# Shaping a minibinder against a Lachnospiraceae minor capsid protein

The starting design is a 91-residue minibinder that lays its second and third helices against a minor capsid protein from Lachnospiraceae, or possibly one domain of it. All structures and shifts in binding described here come from computation, not experiment.

Target sequence: MVIPKPPIETLVDEMVYEQITEKDDYQRPMYAAPVTISNVRIDRTTKYSYTSGGRDILYNAVIFCYSGMTTPLQDFITESRVTFDGQEHIITNVLKNHEPYSDAIYSIELEVV

Starting design: MSIEEIVERLKKKLEKYEKIIKKRGLPPFDMQSGFLEIIKRFLKKPIKKIEEENDEKLFEELEEEIKKIINEFYQRVFKKHIEEAIKRRKR

Structure prediction before any mutation:
């Protein structure tokens, strides 16, 4: 049984994804060719983690991708670069949601800084 | 339990979940894992019974009705986001 996804009309954003490949001799990241990814939803909200010493930024945005609507759906990995709003961001966490009754991907959430 | 009973019970569960989303003021996108868990738990017994009876026609009928309910639920919870998207296209 395949569960319906949110209306595609809500996926109003676009981003450019550049997968990290390796680092050079100076520990600077190198990236694969850019891929334009359509039909995503970007929630531009900074989230904080609170400690006794203050607060730290966990992420500056979350990007919601849906199988069958986000195109192309990539095998996103952390440390890769995404660009939107004219700014480069780094993926710090990849959260995968699966269909309830199969191992198929339902959606992917990207936390970026 | 008939498909009609399964459908009515799912509608009620999703209405309760919709109230939680509204009360907490949460963006509907953040609630995807919780939504999927509700669906998984709710359909576990009905699907197991249909599979044991090997009733493919009943499974297809249930799947179609569940899709209708979930799409209606999404139309309600994403209403503002859909309206925003329509406004963007008319610009």
């Amino acid at each position: 049984m395949v569960i319906p996804k949110p209306p595609i009309e809500t996926l109003v954003d676009e981003m450019v994804y550049e997968q990290i490949t390796e680092k050079d001799d100076y520990q600077r990241p190198m990236y694969a060719a850019p891929v334009t990814i359509s039909n995503v939803r970007i929630d531009r909200t900074t989230k904080y983690s609170y400690t006794s010493g203050g607060r730290d930024i966990l992420y500056n945005a979350v990007i919601f991708c849906y199988s069958g609507m986000t195109t192309p759906l990539q095998d996103f990995i952390t440390e890769s670069r995404v660009t939107f709003d004219g700014q480069e961001h780094i993926i710090t966490n990849v959260l995968k949601n699966h269909e309830p009754y199969s191992d198929a991907i339902y959606s992917i959430e990207l936390e970026v800084v | 339990m008939s498909i009609e009973e399964i459908v009515e019970r799912l509608k009620k569960k999703l209405e309760k979940y919709e109230k939680i989303i509204k009360k907490r003021g949460l963006p509907p996108f953040d609630m995807q894992s919780g939504f999927l868990e509700i669906i998984k738990r709710f359909l576990k017994k009905p699907i197991k019974k249909i599979e044991e009876e090997n009733d493919e026609k009943l499974f297809e009928e249930l799947e179609e009705e569940i899709k209708k309910i979930i799409n209606e639920f999404y139309q309600r919870v994403f209403k503002k986001h859909i309206e925003e998207a329509i406004k963007r296209r008319k610009r």

Binder helix 3 follows the target's proline-rich N-terminal stretch, from M1 to V12, and forms a salt bridge from its E84 to target R41. Helix 2 rests its F29 on the target's strand residues R41, F64 and Y66, and continues toward the target loop bearing P100 and Y101. Every change is made in the binder and judged against the current lead, initially the starting design.

## Trial 1: D30W, L36H and Y74V

Together, D30W, L36H and Y74V are predicted to diminish binding sharply. In the current lead, binder L36 lies against target N97, P100 and Y106, while binder Y74 covers target K5 to P7 and hydrogen-bonds to Y106. Binder D30 sits near the like-charged target D43. The variant cannot be placed reliably, so its contacts offer no explanation.

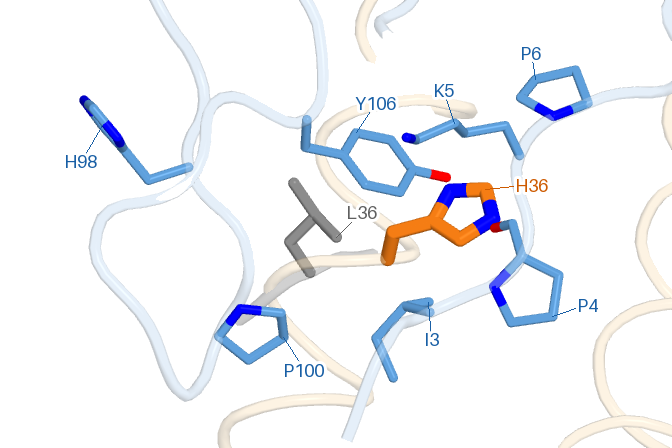
L36H near target P100 and Y106, with the variant superimposed on the earlier pose, the old side chain gray, the new one orange and target residues blue. Throughout, dashed lines are the polar contacts of just the one model drawn; the text counts only contacts that most of the models share.

## Trial 2: L43M, E63Y and A85G

The combination of L43M, E63Y and A85G is predicted to boost binding and becomes the current lead. Binder Y63 keeps the glutamate's hydrogen bond to the target V2 backbone and its contact with M1, and adds packing against V2. Binder M43 meets target Y101 as leucine did, while G85 only grazes target E9, where alanine rested. An aromatic ring plausibly suits the target's nonpolar N-terminus, but no single change can be credited.

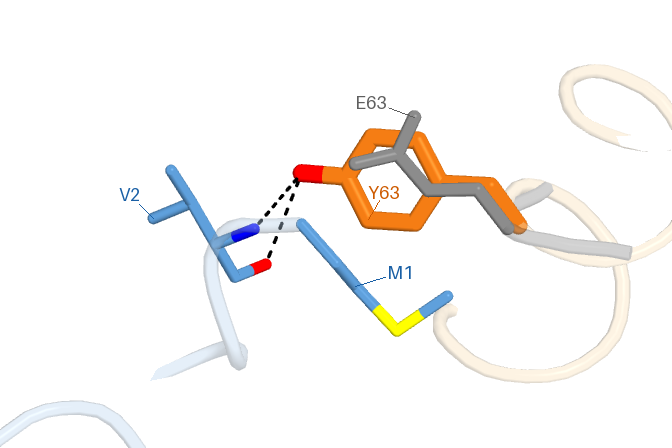
E63Y beside target M1 and V2.

## Trial 3: K44G, K67N and Y74R

A variant with K44G, K67N and Y74R scores far below the current lead. The contacts do not show why: binder R74 retains the tyrosine's partners and adds a hydrogen bond to the target P4 backbone, N67 still meets target P4, and the G44 backbone bonds to target Y101. A charge among prolines may be costly, or glycine may loosen helix 2.

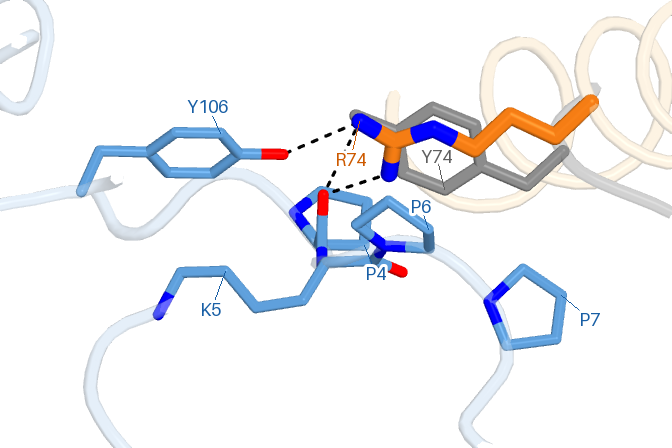
Y74R with target P4 to P7 and Y106.

## Trial 4: H81Q

H81Q is predicted to be neutral and is not kept. Glutamine at this helix 3 position lies against target T10 and R41 just as histidine does, suggesting that a polar side chain of similar reach can stand in for the ring.

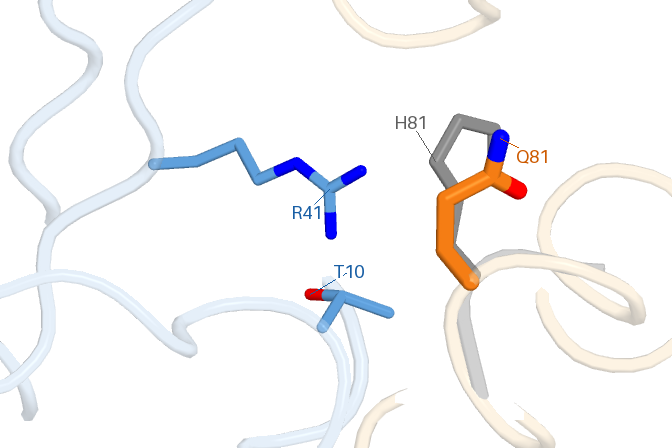
H81Q next to target T10 and R41.

## Trial 5: G85K

G85K is computed to be unfavorable. Near the end of helix 3, glycine only skims target E9 and V12, whereas lysine settles against V12. The added contact brings no predicted gain, perhaps because confining a long, charged side chain beside a valine costs more than it returns.

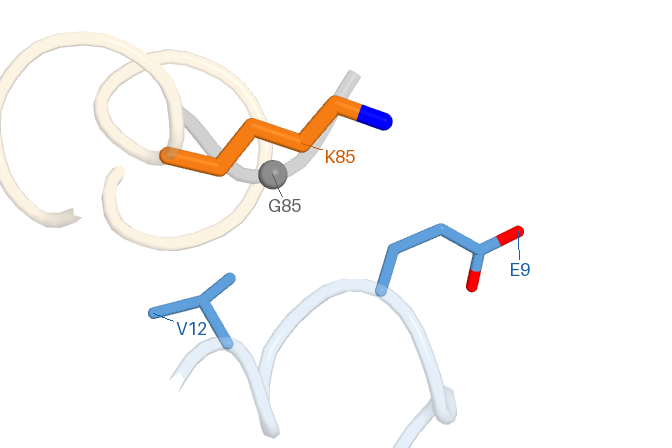
G85K near target E9 and V12.

## Trial 6: Y63E, F78W and R88Q

With Y63E, F78W and R88Q, the design is expected to be a weaker binder. Restoring binder E63 removes the packing against target V2. Binder Q88 still touches target V12 but lacks the arginine's hydrogen bond to that backbone and its salt bridge to target D13. Binder W78 covers target P6 and T10 as phenylalanine does. Either loss could outweigh the contacts gained elsewhere with target P4 and E9.

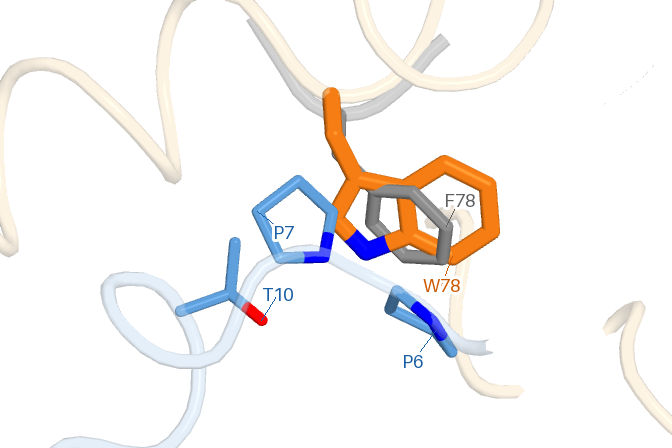
F78W with target P6, P7 and T10.

## Trial 7: F29L

F29L alone is predicted to be strongly deleterious. The phenylalanine on helix 2 nestles among target T10, R41, F64 and Y66, but leucine finds no lasting partner, and the salt bridge from binder E84 to target R41 also disappears. This patch of aromatic and guanidinium groups appears to need a broad, flat ring, not merely a hydrophobic residue.

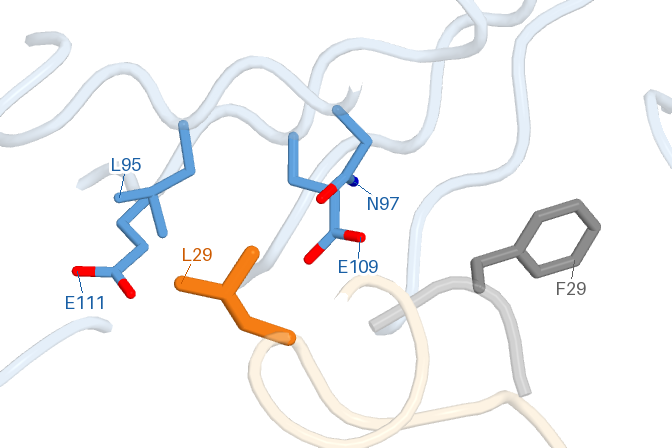
F29L with target L95, N97, E109 and E111, the old binder superimposed on the new pose.

## Trial 8: L36K

L36K is predicted to diminish binding greatly. Leucine on helix 2 touches both N97 and Y106 of the target, while lysine keeps only N97. The likely penalty is lost nonpolar contact with the tyrosine ring, along with a charge partly withdrawn from water.

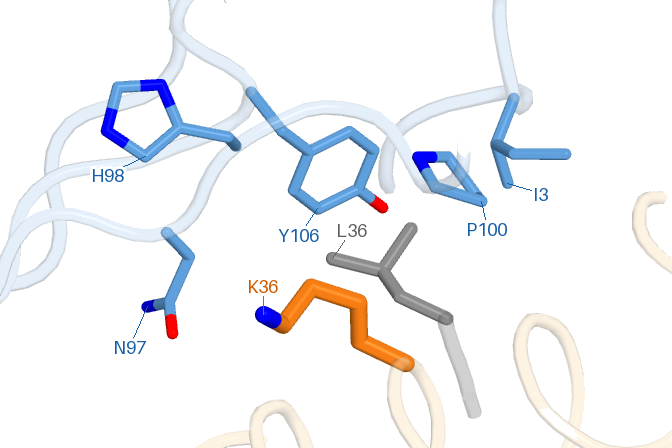
L36K among target I3, N97, P100 and Y106.

## Trial 9: L36R

L36R scores below the current lead. Arginine retains contact with target N97 and Y106 and hydrogen-bonds to N97, although binder I39 loses target I3. Those retained and added interactions may explain why it fares less poorly than lysine, yet the site still seems to prefer an uncharged occupant.

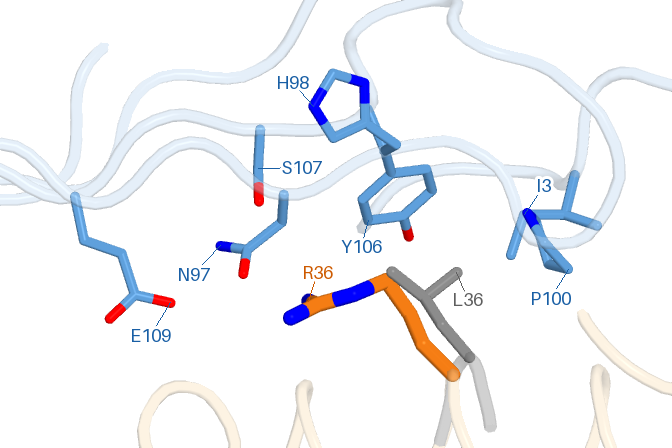
L36R among target I3, N97, Y106 and E109.

## Trial 10: M43I

M43I scores about level with the current lead, so methionine stays. Either side chain leans from helix 2 on target Y101, as the original leucine does, which suggests that this position accepts several nonpolar shapes.

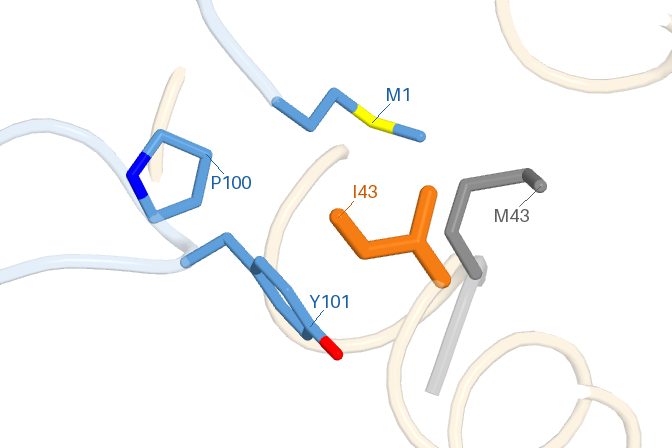
M43I beside target M1, P100 and Y101.

## Trial 11: Q32A, Y74W and I86M

The set Q32A, Y74W and I86M is computed to be unfavorable. Binder A32 gives up the glutamine's hydrogen bond and packing with target Y66. Binder W74 gains packing and a backbone hydrogen bond at target P4 but forfeits the bond to target Y106. Binder residue 86 remains marginal, just brushing target E9. The lost bonds to the target's tyrosines are plausible causes, though their effects cannot be separated.

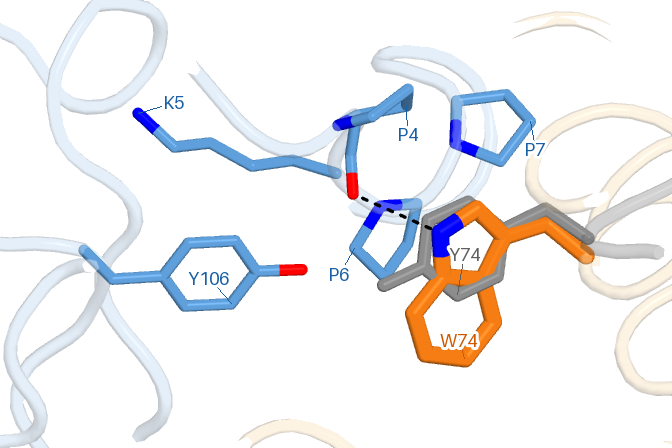
Y74W alongside target P4 to P7 and Y106.

## Trial 12: F35Y, L36F and R89N

F35Y, L36F and R89N are expected to give a much weaker binder. Binder Y35 loses the phenylalanine's hold on target I3, which F36 now reaches in addition to target N97 and Y106. Binder residue 89 has little contact before or after. Elsewhere, binder M43, I70 and H81 part from target Y101, I3 and R41, respectively, hinting that extra bulk on helix 2 disturbs the wider fit.

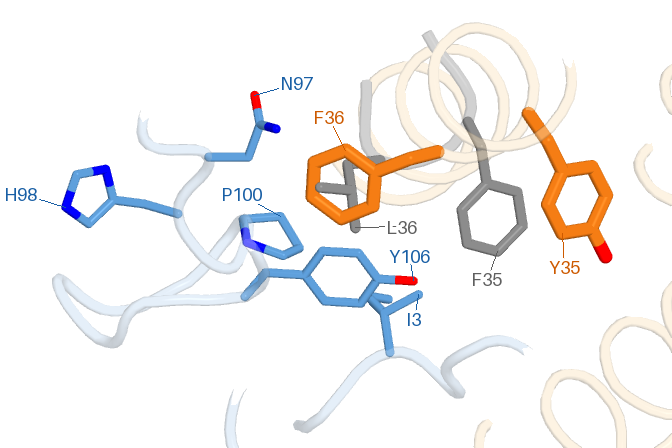
L36F and F35Y with target I3, N97, P100 and Y106.

## Trial 13: K40E, I66S and I82F

Combining K40E, I66S and I82F is predicted to be highly deleterious. Binder E40 loses the lysine's contacts with target P100 and Y101, S66 trades packing on target M1 for a hydrogen bond to Y101, and F82 spreads from target P7 onto P6 and T10. The binder shifts, and its Y63 no longer bonds to the target V2 backbone. The new contacts apparently fail to repay a loosened grip on the loop and N-terminus.

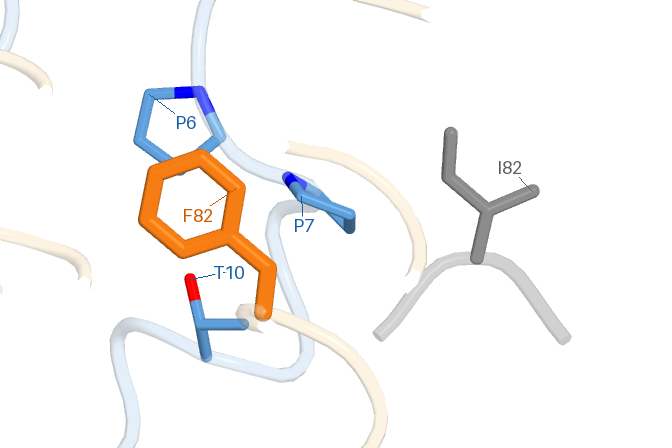
I82F with target P6, P7 and T10, the old binder overlaid on the new pose.

## Trial 14: P27N

P27N is predicted to be beneficial, and the variant becomes the current lead. Proline, in the binder loop before helix 2, makes no persistent contact, whereas asparagine hydrogen-bonds to target D43. Its amide offers the carboxylate a donor that proline lacks, which probably accounts for the gain.

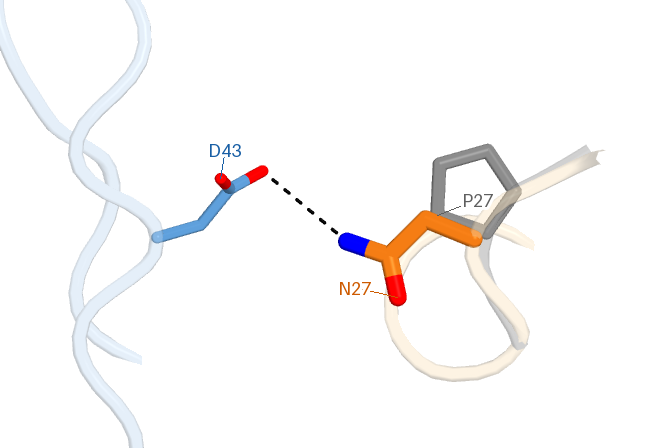
P27N beside target D43.

## Trial 15: I39E, F59Y and F78L

The variant carrying I39E, F59Y and F78L scores far below the current lead. Binder E39 stays against target I3 and P100, but its backbone bond to Y101 gives way to packing. Binder Y59 adds a bond to the target M1 backbone, and the smaller L78 still meets target P6 and T10. A carboxylate in nonpolar surroundings is a reasonable suspect, although the trial does not isolate it.

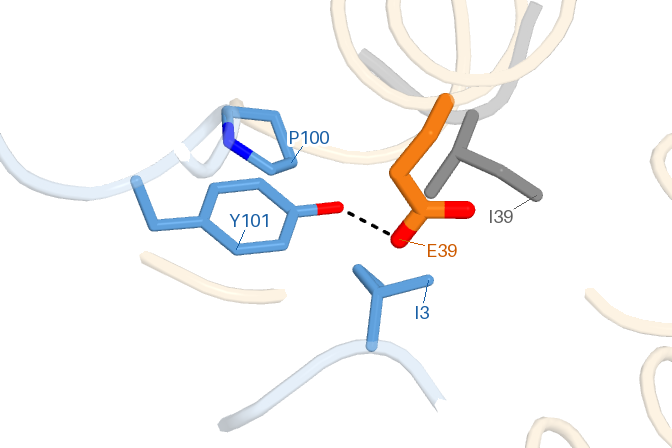
I39E among target I3, P100 and Y101.

## Trial 16: K67I

K67I is computed to make little difference and is not adopted. Both residues rest on target P4 from helix 3, so the hydrocarbon stem of lysine may already supply what this proline needs.

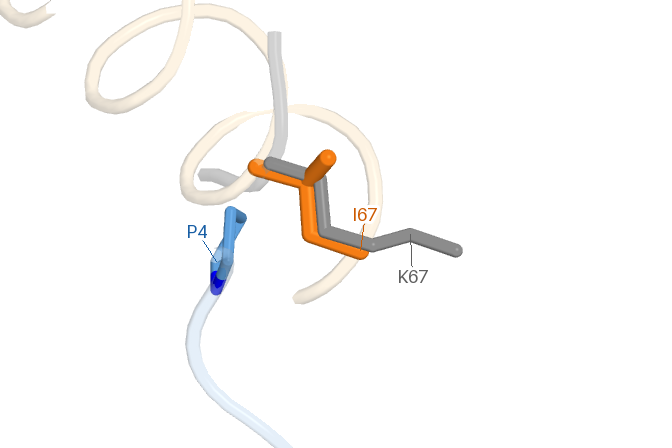
K67I next to target P4.

## Trial 17: L36I

L36I is predicted to be neutral, and leucine remains. Isoleucine keeps the contacts with target N97, P100 and Y106, though binder I39 lets go of the target's P100 and Y101, and binder F59 of target M1. Set beside lysine and arginine, this result suggests that aliphatic character matters here more than exact branching.

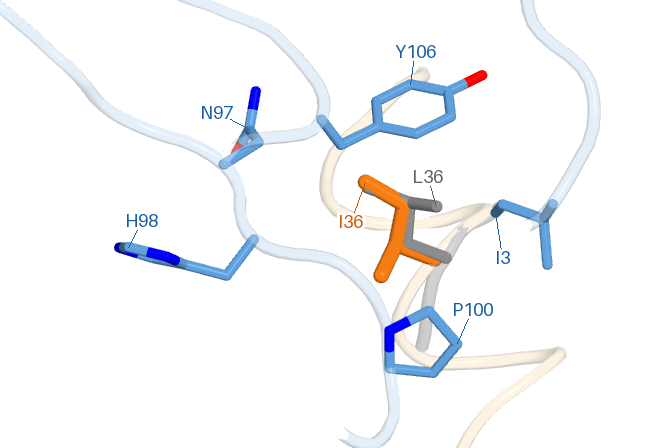
L36I among target I3, N97, P100 and Y106.

## The resulting design

The best design carries P27N, L43M, E63Y and A85G, and is expected to be a much stronger binder than the starting design. Its interface is modelled with confidence.

Final sequence: MSIEEIVERLKKKLEKYEKIIKKRGLNPFDMQSGFLEIIKRFMKKPIKKIEEENDEKLFEELYEEIKKIINEFYQRVFKKHIEEGIKRRKR

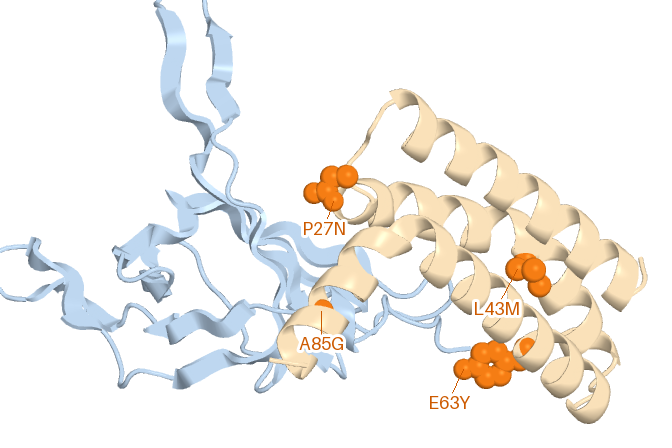
The whole final complex, with the target pale blue, the binder pale orange and side chains that differ from the start as orange spheres.

## What this target wants from a binder

The clearest predictions favor an aromatic ring at binder position 29, against target R41, F64 and Y66; leucine or isoleucine at 36, against target N97, P100 and Y106; and a hydrogen-bond donor such as asparagine at 27, facing target D43.

Grouped changes give less certain support to a largely nonpolar binder surface of F35, I39, Y63, Y74 and F78 along the target's N-terminal stretch. They also point to keeping the polar links from binder Q32 and Y74 to target Y66 and Y106, respectively. Binder positions 43, 67 and 81 tolerate the single substitutions tried, each of which preserves its packing.

The predictions disfavor replacing the ring at binder position 29 with leucine, placing a positive charge at 36, or putting lysine at 85. Extra contacts alone are a poor guide, since several variants gain a hydrogen bond and still score lower.